User: A lone tyrosine stands out in a target site otherwise made of serines, valines, a threonine and two basic residues. The target is a YerC/YecD family TrpR-related protein from Atopobiaceae, possibly just one domain of it, and the binder is a 67-residue minibinder.

Target sequence: MAQASGDMTSRTGRRLCAALSMLGDADEARALLVDLCTPGELADLAQRLEVATLLSEGQSYVAVSAATGASSTTVSRVSKCLLHGAGGYKIVLGRLDERATSHPGGVAEAGLDQGAAAYPGENAAHRPSAEVAAR

Starting binder: SKALDKAIESMSEKELEEAMDILMDYKDEVEALKGHGDDELDAIIDEIEKIMMKIFEPYDKYQAKKQ

How do they fit together?

Model: That tyrosine is the target's Y61, met by F56, Y59 and D60 from the binder's helix 3. The same helix places E49, M52 and M53 against the target around S72. From binder helix 2, D21, M24, K27 and D28 face the target stretch from T73 to K80. Every structure here is computed, and every verdict on binding comes from a prediction of the interface, with nothing measured. Each variant is compared with the parent sequence, meaning the best design so far.

User: What does E49->K do in the binder?

Model: E49->K is strongly disfavored by the calculation. In the parent, E49 packs against the target's S71 and hydrogen-bonds with S72 and T73, including their backbone. With lysine, no reliable pose emerges. A carboxylate suits the exposed backbone NH groups near the start of a helix, and lysine, which is positive and cannot accept those bonds, probably breaks this anchor.

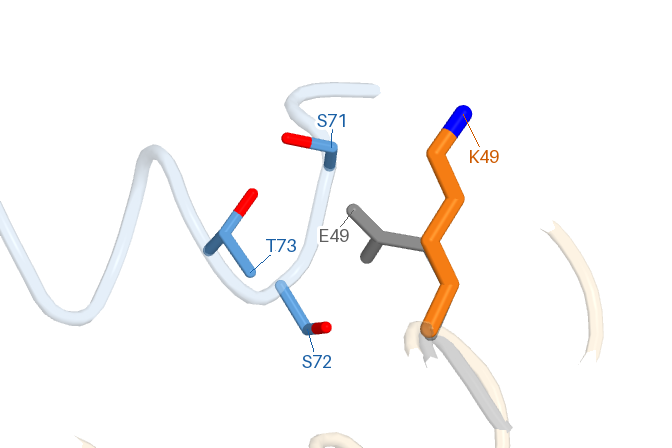
E49->K overlaid on the parent's pose near target S71, S72 and T73, with the old side chain gray, the new one orange and target residues blue. The close-ups each come from a single predicted structure, whose polar contacts are dashed; a bond that most other predictions lack is treated as absent in the text.

User: And the opposite swap, K14->E?

Model: K14->E leaves predicted affinity about where it was. Neither side chain makes lasting contact with the target from this spot on helix 2, which likely explains why reversing the charge matters so little. The parent keeps K14.

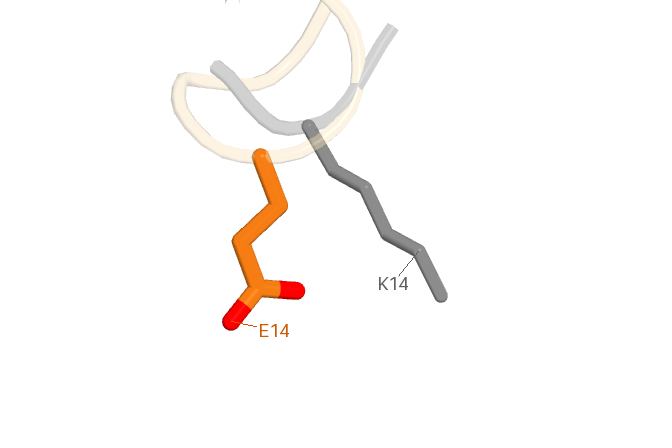
K14->E, with no target residue close enough to draw.

User: What about F56->L?

Model: F56->L gives a far poorer predicted binder. The F56 ring lies against the target's Y61, V62, S72 and V75, the most hydrophobic part of the site, and the leucine variant cannot be placed with confidence. Leucine is also nonpolar, but it is smaller and lacks a flat face, so it may fill this space poorly.

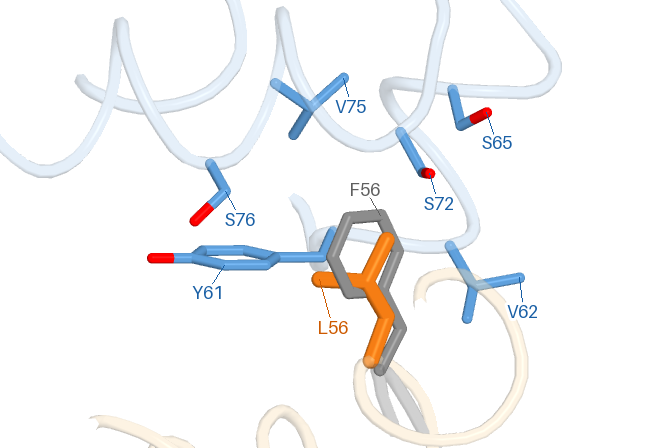
F56->L overlaid on the parent's pose, among target Y61, V62, S65, S72, V75 and S76.

User: How does M24->E fare?

Model: M24->E performs about level with the parent in silico. M24 lies along the target's T73, S76, R77 and K80. Glutamate still packs against T73 and R77 and keeps the backbone hydrogen bond to R77, while adding a hydrogen bond to S76 and salt bridges to R77 and K80. These polar gains plausibly just offset the lost nonpolar packing and the cost of taking a charge out of water. The edit is not kept.

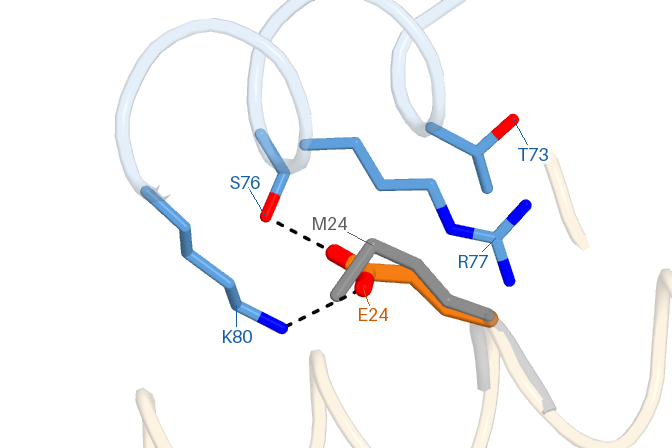
M24->E beside target T73, S76, R77 and K80.

User: And M24->L?

Model: With M24->L, predicted affinity is higher. Leucine keeps the packing against the target's T73, S76 and R77, but gives up the K80 contact and the backbone hydrogen bond to R77. Elsewhere, the binder's M52 and F56 now reach S76, E49 shifts its packing from S71 to T73, and M53 leaves S65. The compact, less flexible leucine may let both helices settle more snugly around S76. This variant becomes the parent sequence.

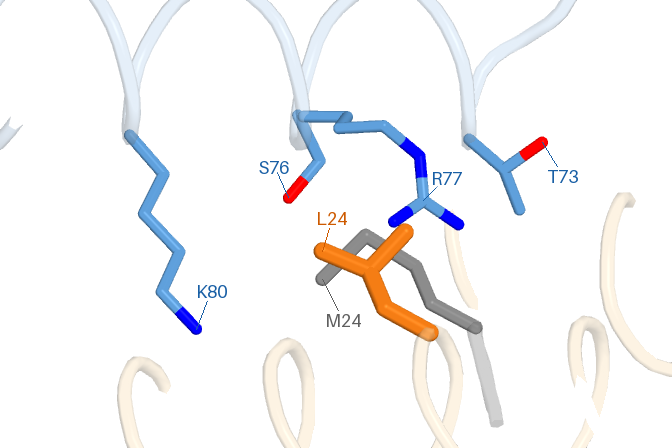
M24->L beside target T73, S76, R77 and K80.

User: What happens with Q63->F?

Model: The model finds Q63->F much less likely to bind. Q63, on binder helix 3, has no steady contact with the target, yet phenylalanine there leaves the pose uncertain. The parent's contacts do not explain this result.

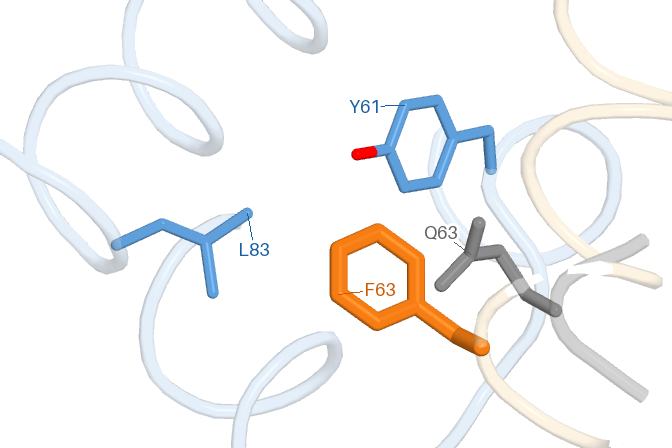
Q63->F near target Y61 and L83.

User: How about F56->Y?

Model: F56->Y underperforms by a wide margin in silico. In the current parent, F56 nestles among the target's Y61, V62, S72, V75 and S76, and with tyrosine no dependable complex is predicted. The only addition is a hydroxyl, which suggests that the ring's tip has little room or no well-placed polar partner.

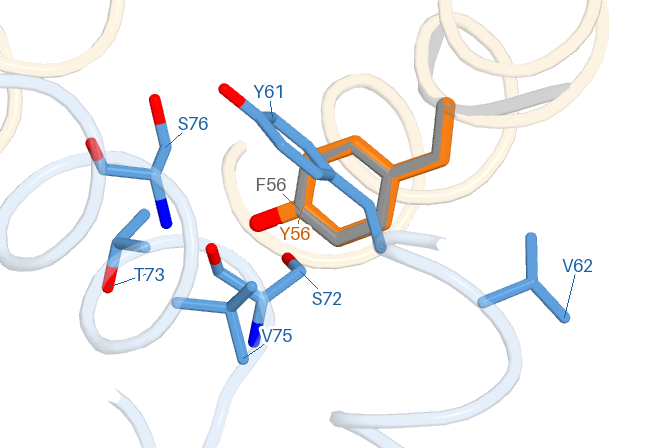
F56->Y overlaid on the parent's pose, among target Y61, V62, S72, T73, V75 and S76.

User: What does D21->E change?

Model: For D21->E, the calculation shows no clear preference. The salt bridge to the target's K80 survives, the longer glutamate also packs against that lysine, and the binder's L24 gains a backbone hydrogen bond to R77. Either acid appears able to reach the flexible lysine, and the extra contacts bring no evident benefit. D21 stays.

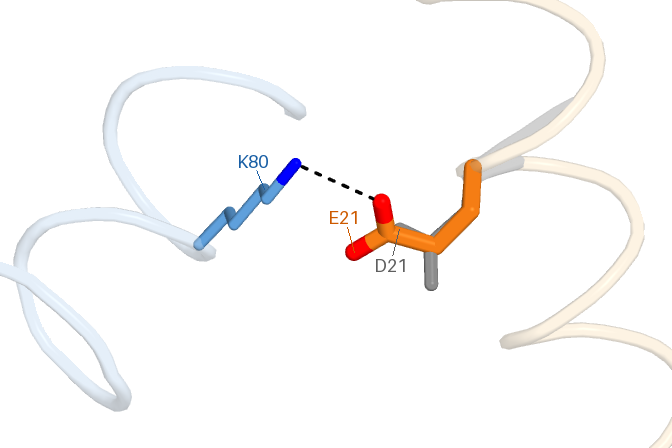
D21->E beside target K80, with the parent overlaid on the variant's pose.

User: And M52->A?

Model: Predicted affinity is far lower with M52->A. M52 stretches across the target's S72, T73 and S76, and trimming it to a methyl group leaves no trustworthy pose. Those small target residues probably need a long side chain to reach and cover them.

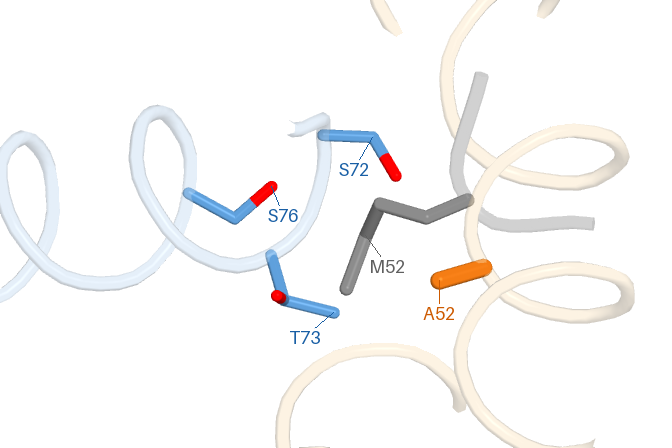
M52->A near target S72, T73 and S76.

User: What about its neighbor, with M53->Q?

Model: M53->Q is about as good a predicted binder as the parent. M53 packs only against the target's S72. Glutamine just grazes that serine, and the binder's F56 loses its contact with S76. Position 53 seems peripheral enough to tolerate a polar side chain, but the edit is not carried forward.

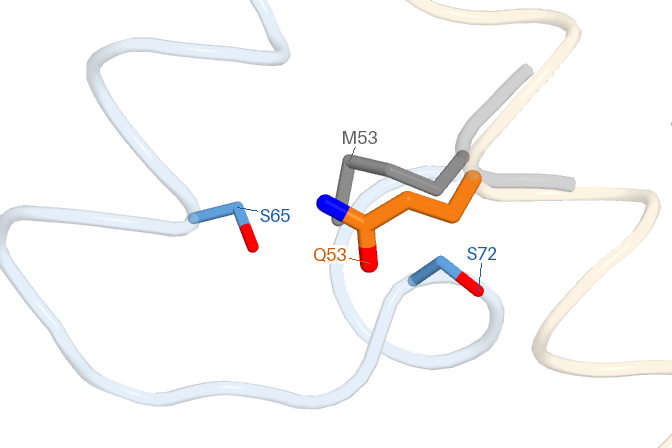
M53->Q near target S65 and S72.

User: How does Y59->M do?

Model: The calculation weighs heavily against Y59->M. The binder's Y59 packs against the target's Y61, and with methionine the binder finds no convincing placement. A broad, rigid ring likely offers that tyrosine a surface that a thin, flexible chain cannot match.

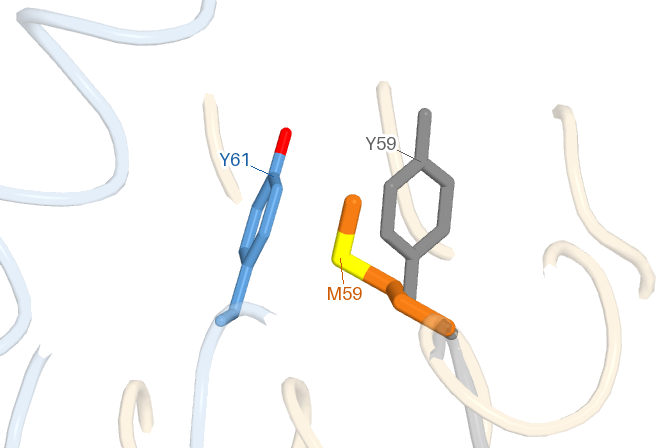
Y59->M overlaid on the parent's pose, next to target Y61.

User: What is the result of M52->Q?

Model: M52->Q makes binding far less likely, by the model. The methionine's packing on the target's S72, T73 and S76 gives way to an unresolved pose. Glutamine has nearly the same reach, so together with the alanine result this suggests that position 52 needs both length and nonpolar character, even though it faces hydroxyl-bearing residues.

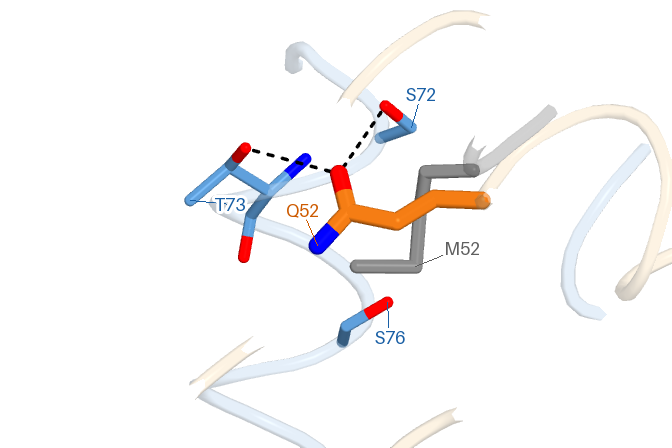
M52->Q near target S72, T73 and S76.

User: And M20->R?

Model: M20->R is a much poorer predicted binder. In the current parent, M20 reaches from helix 2 to the target's Y61. Arginine lies against S76 instead, while the binder's M52 loses T73 and F56 loses S76. It appears to uncover part of Y61 and displace neighboring packing, and its charge may also sit badly near the target's R77 and K80.

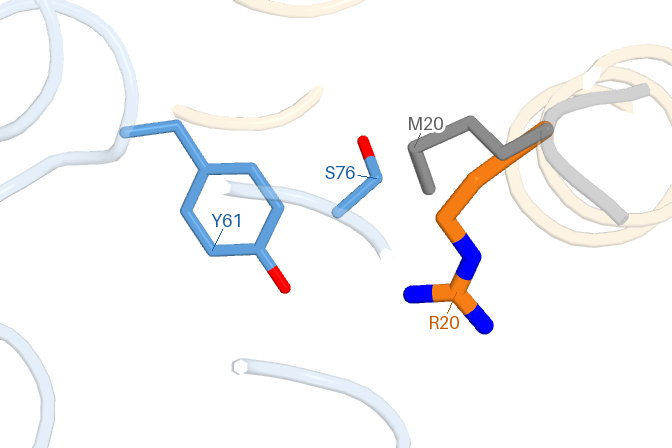
M20->R near target Y61 and S76.

User: What does F56->W do?

Model: F56->W lowers predicted affinity, though less severely than leucine or tyrosine does. Tryptophan keeps the contacts with the target's Y61, V62, S72 and V75, adds S65, and hydrogen-bonds to S76 where phenylalanine packed against it. The binder's D21 gains packing on K80, but M52 loses T73. The larger ring seems to fit at some cost to its neighbors, so phenylalanine looks the best match in size, shape and polarity among those tried.

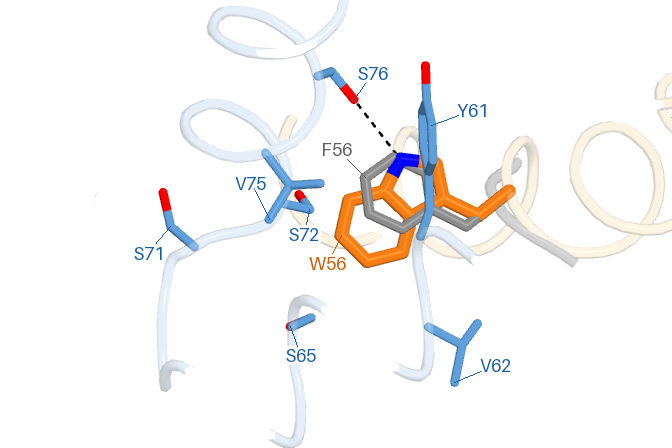
F56->W among target Y61, V62, S65, S71, S72, V75 and S76.

User: How about L41->G?

Model: L41->G outperforms the parent in silico. Position 41 lies early in binder helix 3, and neither leucine nor glycine has steady contact with the target, so the contacts do not account for the gain. Glycine usually destabilizes a helix, but here it might ease the nearby turn or alter how the helices sit, which is only a guess. This variant is the new parent sequence, carrying L24 and G41.

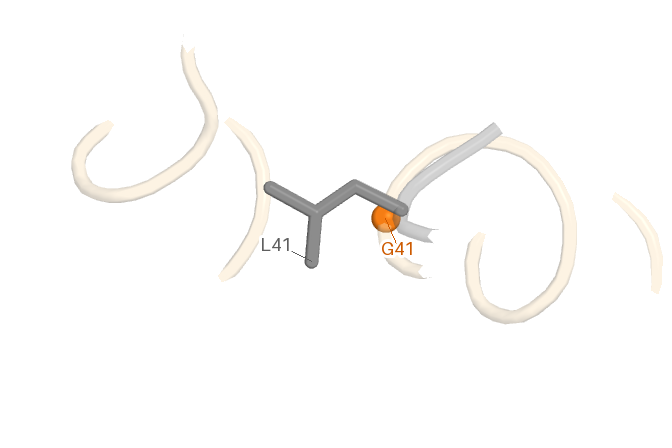
L41->G, with no target residue close enough to draw.

User: What does Q63->F do in this parent?

Model: Q63->F is again strongly disfavored by the calculation. As before, glutamine has no persistent target contact, and the phenylalanine variant lacks a credible pose. The cause remains unclear, but the repeat shows that a position without contacts is not always free to change.

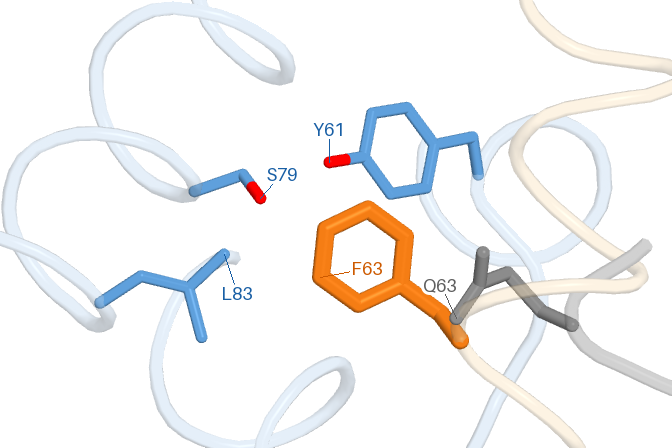
Q63->F near target Y61, S79 and L83.

User: And L24->Q?

Model: Predicted affinity drops sharply with L24->Q. Leucine packs against the target's T73, S76 and R77. Glutamine retains S76 and R77 and adds a hydrogen bond to S76, but loses T73. That bond apparently cannot replace the nonpolar fit. Glutamate, which matched methionine earlier, kept T73 and had salt bridges to compensate, whereas neutral glutamine has neither advantage.

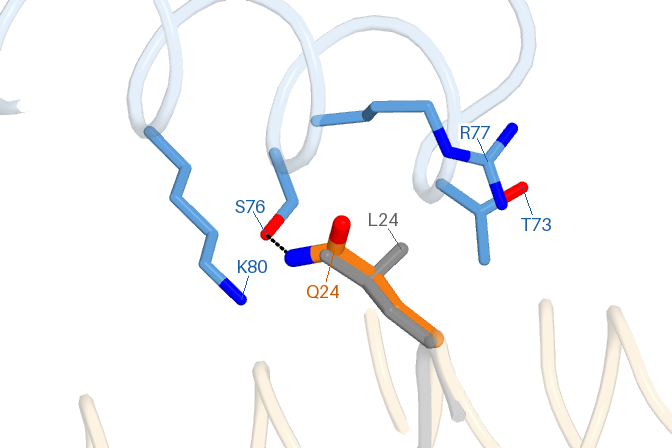
L24->Q beside target T73, S76, R77 and K80.

User: Which design comes out best overall?

Model: The one carrying M24->L/L41->G. It is a far better predicted binder than the starting design, and its interface is modelled with confidence.

Final binder: SKALDKAIESMSEKELEEAMDILLDYKDEVEALKGHGDDEGDAIIDEIEKIMMKIFEPYDKYQAKKQ

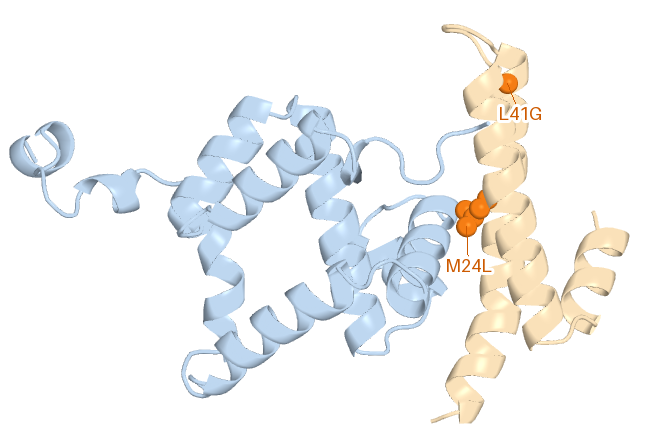
The whole final complex, with the target pale blue, the binder pale orange and the side chains that differ from the start as orange spheres.

User: So what does this target want from a binder?

Model: The predictions favor close nonpolar packing, flanked by acidic anchors. Around the target's Y61 and V75, they favor phenylalanine at binder position 56, with tyrosine at 59 and methionine at 20 also covering Y61. Across the target's S72, T73, S76 and R77, they favor methionine at 52 and leucine at 24.

For the polar contacts, they favor E49 hydrogen-bonded to the target's S72 and T73, and either acid at 21 facing K80. The binder's D28 pairs with R77, K27 bonds to T73, and D60 bonds to the backbone of Y61 and V62, though no variant tests those positions. Positions 14 and 53 tolerate the edits tried, and glycine is preferred at 41 for reasons the contacts do not reveal.

The predictions argue against a positive charge at 49 or 20, a short or polar side chain at 52, glutamine at 24, losing the ring at 59 and adding one at 63. At 56, smaller, larger and hydroxylated replacements all fall short. New hydrogen bonds or salt bridges do not by themselves raise predicted affinity here, and the calculation seems to reward them less than a snug nonpolar fit.